User: What is the target, and where does the antibody sit on it?

Model: It is a bacterial lipoate–protein ligase, possibly just one domain. The site spans two helical stretches and nearby loops, with acidic patches, small nonpolar side chains and an arginine. Nothing here is measured: both the structures and the outcomes come from computational prediction.

User: Here are the sequences, numbered sequentially along each chain.

Target: MHGEYKVPGGKLVVVDLEVKDGLLADVRLSGDFFLEPPEALDDINASLCGLPAESDETSIAAAVARALPSGAELFGFSPEAVAVTVRRALA

Starting antibody Fv: VH: EVQLQQSGPELVKPGASVKMSCKASGYTFTSFRMHWVKQKPGQGLEWIGYIHPRYDYTKYNEKFKGKATLTSDKSSSTAYMELSSLTSEDSAVYYCARILPEDYWGQGTLVTVSA VL: DIVMTQSPATLSVTPGDRVSLSCRASQSVLNFLHWYRQKSHESPRLLIKYAKYLESGIPSRFSGSGSGSDFTLSINSVEPEDVGVYYCQNLVTSTITFGSGTKLEIK

Predicted structure:
Amino acid sequence: MHGEYKVPGGKLVVVDLEVKDGLLADVRLSGDFFLEPPEALDDINASLCGLPAESDETSIAAAVARALPSGAELFGFSPEAVAVTVRRALA
Amino acid sequence: EVQLQQSGPELVKPGASVKMSCKASGYTFTSFRMHWVKQKPGQGLEWIGYIHPRYDYTKYNEKFKGKATLTSDKSSSTAYMELSSLTSEDSAVYYCARILPEDYWGQGTLVTVSA
Amino acid sequence: DIVMTQSPATLSVTPGDRVSLSCRASQSVLNFLHWYRQKSHESPRLLIKYAKYLESGIPSRFSGSGSGSDFTLSINSVEPEDVGVYYCQNLVTSTITFGSGTKLEIK
């Protein structure tokens, strides 16, 4: 499953994922955004795996925000932007 | 398969320290936080804190600051918890766990503090 | 800090009864509420995740409901093997809080 969201004034966010037993699986976030430290992308992907596929944007954004290491910097996107992108992949 | 193998039981004297281990296998150790949980005999579960092995970043329940110290060794995929200045209140089973978004628990390490 | 309040503290039932265990959070945890059962001398075992999603290998007599701050675990026909202590757990932030537990006993 595939979703894309061009953040207004920001960058392209792309997600590829599957749904297994009603839960998100095999989540891979990508795009032309920047993330410091870059390893925090793995934290975001891990936080999205196992979430209910029917999760609303608020819940998805909260899961992403929770997973980020202290002081992580997101350039061109946000936890909310990830949530929009994930919901688009599931639509 | 994911496994969390904890070190064996400890019998220790008041005022001493103890260090226990949690060896992870079956997943990428650095990708997930390792949580630690205390359970006194016949009592509930109490979260101690976590370590994120990739960053060596720790977060503690305020109650356990100064009591517990969390570390990890990436090369052996092992998380550690050290308890200092032991009292009878520290007698408990201590679990390591990988909680989000999949759930895996170690078998627990029994610590008995006895004069 | 989010306080998780479970009720009742102890529940004594007859096999076949339908039971409901309550968990109330002091502030919203969205759907990041998980239910565990712990049998004597065992590690806690996850039963239900994200308020209502049954963990693999858990019998369908278990179900969960609620969102935000009020959650319920239901067992539609209690079996003797269901004896243990049930904990709710939240992880809406990077910290974890467990409820005080509900002990389920068979009369």

With this design as the reference, what does light L30M do?

Model: Predicted binding is weaker. Leucine in CDR-L1 rests against target T58, whereas methionine lies against S59. Heavy Y55 also trades packing on target D43 for P37. The branched leucine may fit this helix better than a flexible methionine.

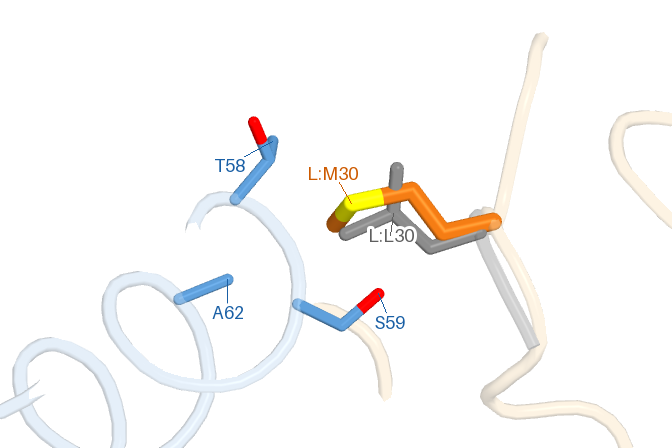
Light L30M near target T58, S59 and A62, with the old side chain gray, the new one orange and the target blue. Dashes in these pictures mark polar contacts in a single prediction; the discussion ignores those that don't recur across predictions.

User: And light N31S+F32I+L91S?

Model: Predicted binding is much weaker, with no reliable pose. In the reference, light N31 grazes the target, F32 covers target S59 and A63, and L91 packs and hydrogen-bonds with target R66. All three shrink, which may strip away packing, but their effects cannot be separated.

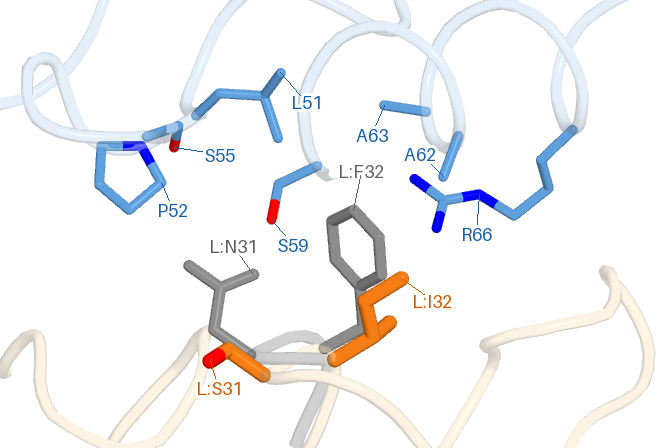
Light F32I and N31S, overlaid on the reference pose, near target P52, S59, A63 and R66.

User: What about heavy Y57F+P101S?

Model: The pair weakens predicted binding. Losing its hydroxyl, heavy 57 moves from target S70 to P69. Serine at heavy 101 in CDR-H3 still only skims target A46 and C49, and light L30 leaves T58. Either mutation could be responsible.

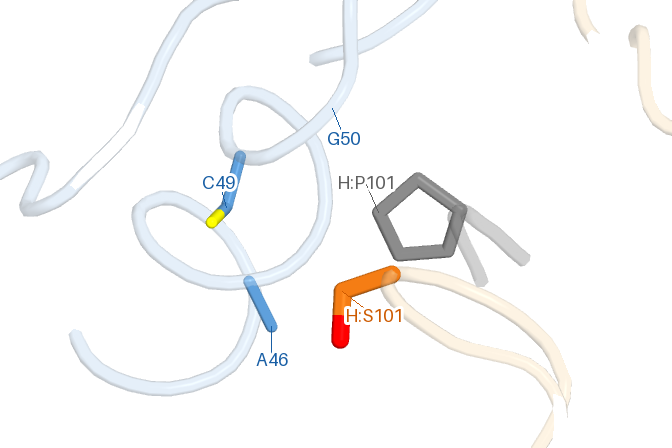
Heavy P101S beside target A46, C49 and G50.

User: How does heavy Y55D with light S94T fare?

Model: Binding is predicted to be far weaker, and the complex cannot be placed with confidence. Heavy Y55 in CDR-H2 hydrogen-bonds to target D43 and packs against P69. Aspartate removes the ring and would put like charges together, a plausible cause, though light 94, near target R66, changes too.

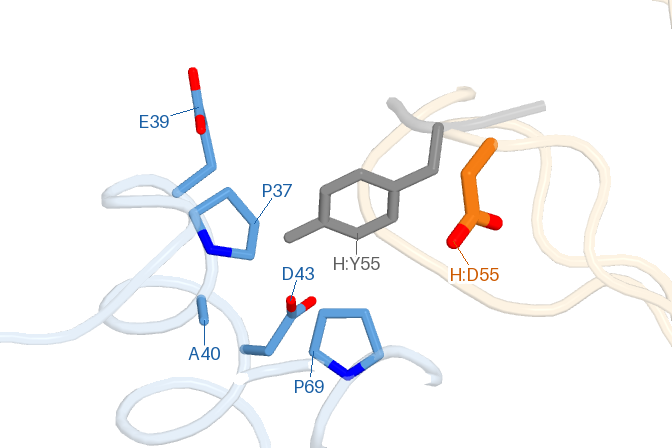
Heavy Y55D among target P37, E39, D43 and P69.

User: Next, light L91D+V92D?

Model: Much weaker predicted binding, without a dependable pose. Both CDR-L3 residues lie by target R66, V92 only loosely. Acids might seem to suit arginine, but they may cost the nonpolar packing that light L91 supplies.

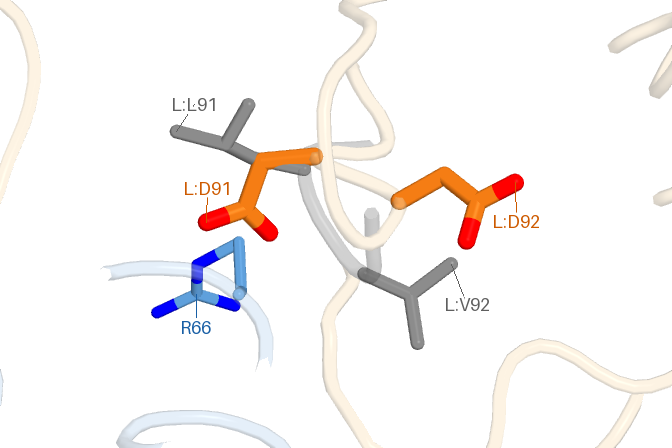
Light L91D and V92D, overlaid on the reference pose, beside target R66.

User: What happens with heavy P101T and light Y53F+T93I?

Model: Predicted binding becomes far weaker and the pose is uncertain. Light Y53 in CDR-L2 packs against target L23 and P52 and hydrogen-bonds to E54, a bond phenylalanine cannot make. The other two positions hardly reach the target, so the contacts do not single out a cause.

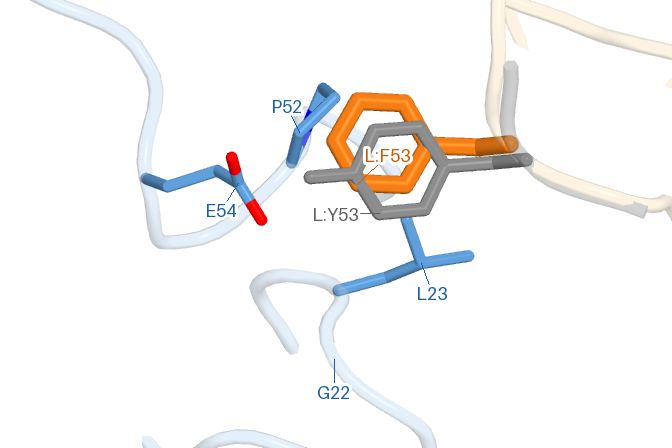
Light Y53F, overlaid on the reference pose, near target L23, P52 and E54.

User: And heavy F32P with light K52R+Y53F?

Model: Predicted binding is about unchanged. Heavy 32 makes no lasting contact either way. Arginine at light 52 keeps the salt bridge to target E54, while the phenylalanine packs against L23, P52 and E54. The tyrosine's hydroxyl therefore seems dispensable, at least in this combination.

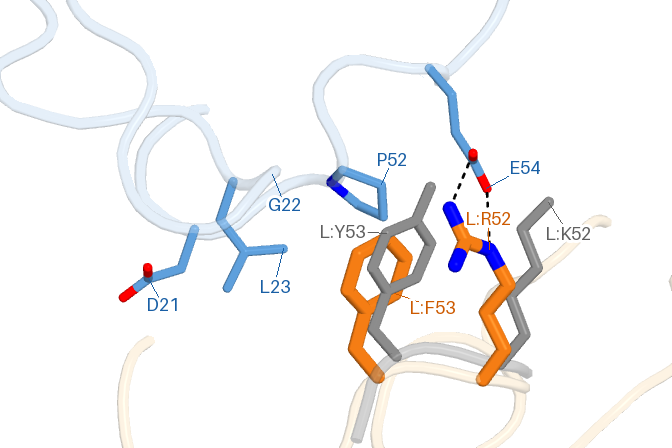
Light Y53F and K52R near target L23, P52 and E54.

User: What does light S94N do?

Model: It gives weaker predicted binding. Serine only brushes target R66, whereas asparagine packs against it and hydrogen-bonds to its backbone. Heavy Y55 also gains target P37. These added contacts do not explain the loss.

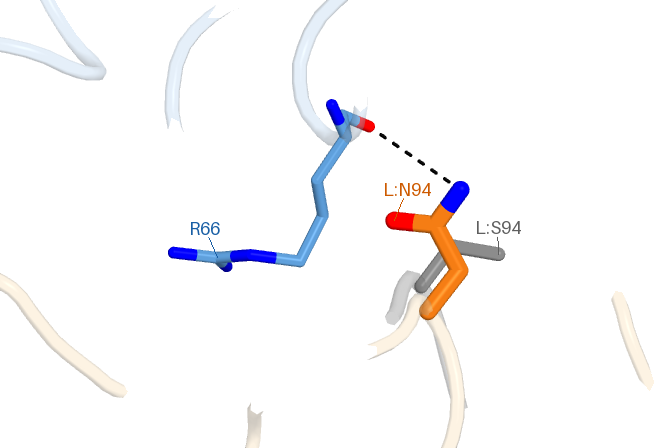
Light S94N beside target R66.

User: How about light L30K+T93D?

Model: Predicted binding is much weaker, and no convincing pose emerges. Charges replace the leucine on target T58 and a threonine at the fringe of R66. Lysine may suit the leucine's spot poorly, but this round cannot isolate it.

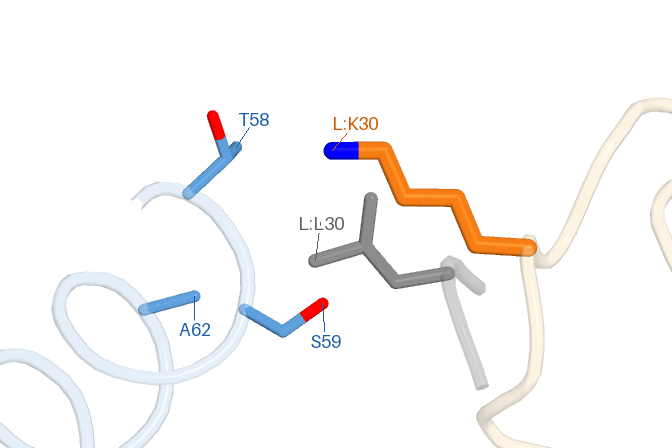
Light L30K near target T58, S59 and A62.

User: And light Y53G?

Model: This makes predicted binding far weaker, leaving the pose unresolved. Glycine removes both the hydrogen bond to target E54 and the ring covering L23 and P52. Since phenylalanine can be tolerated, the ring probably matters most.

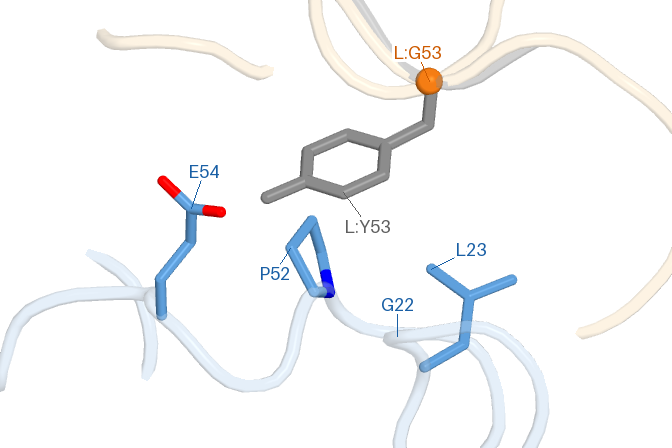
Light Y53G, overlaid on the reference pose, near target L23, P52 and E54.

User: What about light F32L?

Model: Again predicted binding is much weaker, with no trustworthy placement. Leucine is still hydrophobic, so the small target residues S59 and A63 appear to need phenylalanine's broad, flat face.

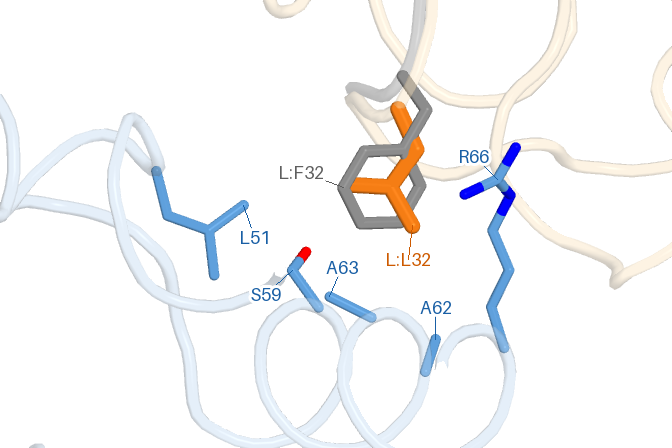
Light F32L near target L51, S59, A62, A63 and R66.

User: What comes of heavy R33P+H52R?

Model: Predicted binding is stronger, and this becomes the reference. Proline at heavy 33 in CDR-H1 gives up a hydrogen bond to the backbone of target R66. At heavy 52, histidine's hydrogen bond to target D43 becomes a salt bridge, and arginine also bonds to the A67 and L68 backbone. Its charge and reach probably outweigh the loss, though neither mutation appears alone.

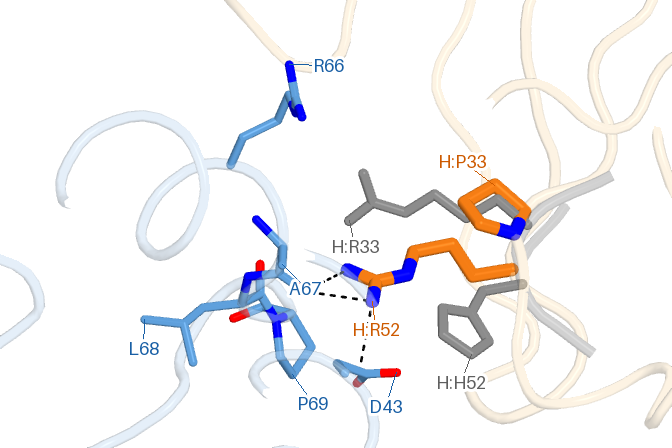
Heavy H52R and R33P near target D43, R66, A67 and L68.

User: And light F32Y+Y50N+V92Q?

Model: The set leaves predicted binding far weaker and the pose in doubt. In the reference, light F32 contacts target L51, S59, A62 and A63, light Y50 covers L51 and P52, and V92 grazes R66. An added hydroxyl could crowd that patch, or losing the Y50 ring could uncover it.

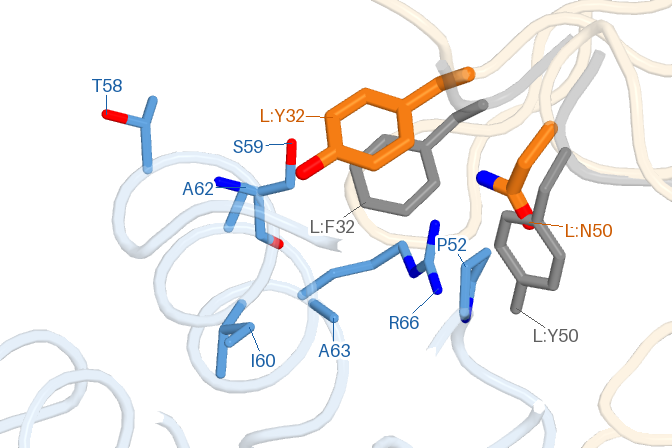
Light F32Y and Y50N, overlaid on the reference pose, near target P52, S59, A62 and A63.

User: What does light S94D do?

Model: Predicted binding is much stronger, making this the reference. Like serine, aspartate only skims target R66, but the backbone of light T93 gains a hydrogen bond to that arginine. Heavy R54 loses its salt bridge to target D42, and light Y53 its packing on E54. Attraction to R66 could explain why aspartate helps where neutral asparagine, in an earlier background, does not, although no salt bridge forms there.

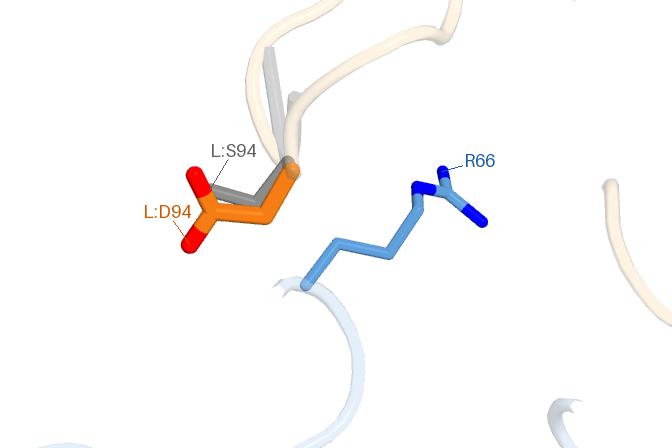
Light S94D beside target R66.

User: How does light L30Y+K52H+Y53I fare?

Model: Much weaker binding is predicted. Light 30 keeps target T58 but loses S59. Histidine drops the salt bridge to target E54, and isoleucine holds P52 but neither L23 nor E54. New contacts with target A46, C49 and S59 apparently cannot make up for the loosened CDR-L2 grip.

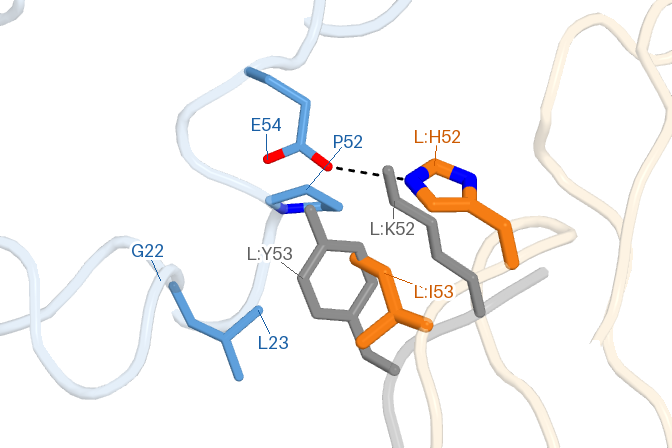
Light Y53I and K52H near target L23, P52 and E54.

User: And heavy Y57L+D103N with light N31I?

Model: Together they strengthen predicted binding and are carried forward. Light I31 packs against target P52 and S59, which asparagine only brushes. Heavy 57 shifts from target S70 to P69, and heavy 103 stays out of steady contact. Heavy Y55 gains a hydrogen bond to the target A40 backbone and light F32 reaches R66, while light T93 loses its bond. Added nonpolar packing may help, but the credit cannot be divided.

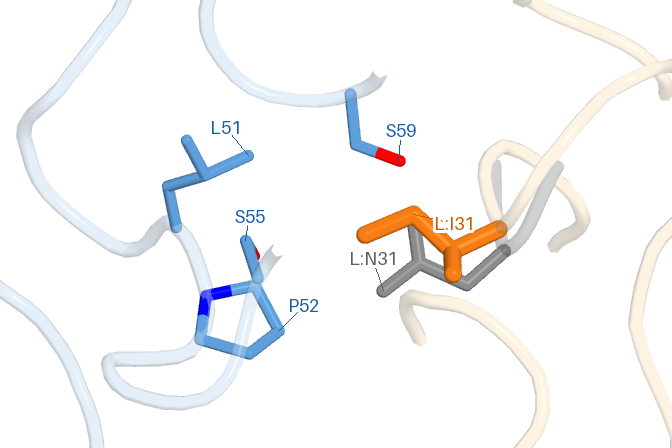
Light N31I near target L51, P52, S55 and S59.

User: Which design is best overall?

Model: This last one, with heavy R33P+H52R+Y57L+D103N and light N31I+S94D. Its modelled interface is confident, and predicted binding is far stronger than at the start.

Final design: VH: EVQLQQSGPELVKPGASVKMSCKASGYTFTSFPMHWVKQKPGQGLEWIGYIRPRYDLTKYNEKFKGKATLTSDKSSSTAYMELSSLTSEDSAVYYCARILPENYWGQGTLVTVSA VL: DIVMTQSPATLSVTPGDRVSLSCRASQSVLIFLHWYRQKSHESPRLLIKYAKYLESGIPSRFSGSGSGSDFTLSINSVEPEDVGVYYCQNLVTDTITFGSGTKLEIK

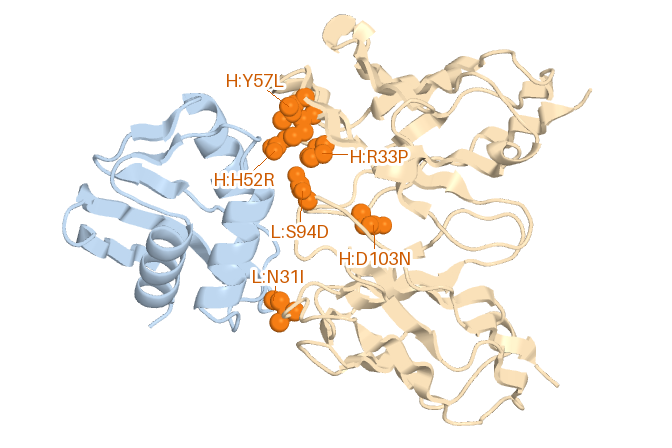
The final complex, with the target pale blue, the antibody pale orange and the mutated side chains as orange spheres.

User: So what does this target want from a binder?

Model: The predictions favor arginines at heavy 52 and 54 facing target D43, alongside heavy Y55. On the light chain, they favor phenylalanine at 32 over target S59 and A63, aromatic rings at 50 and 53 around P52, and lysine or arginine at 52 for E54. Light L30, I31 and L91 and heavy L57 suit the surrounding surface, with aspartate at light 94 near target R66.

They disfavor shrinking light F32 or Y53, methionine at light 30 and asparagine at light 94. Acids at heavy 55 or light 91 to 93 also look risky, though those appear only in combinations.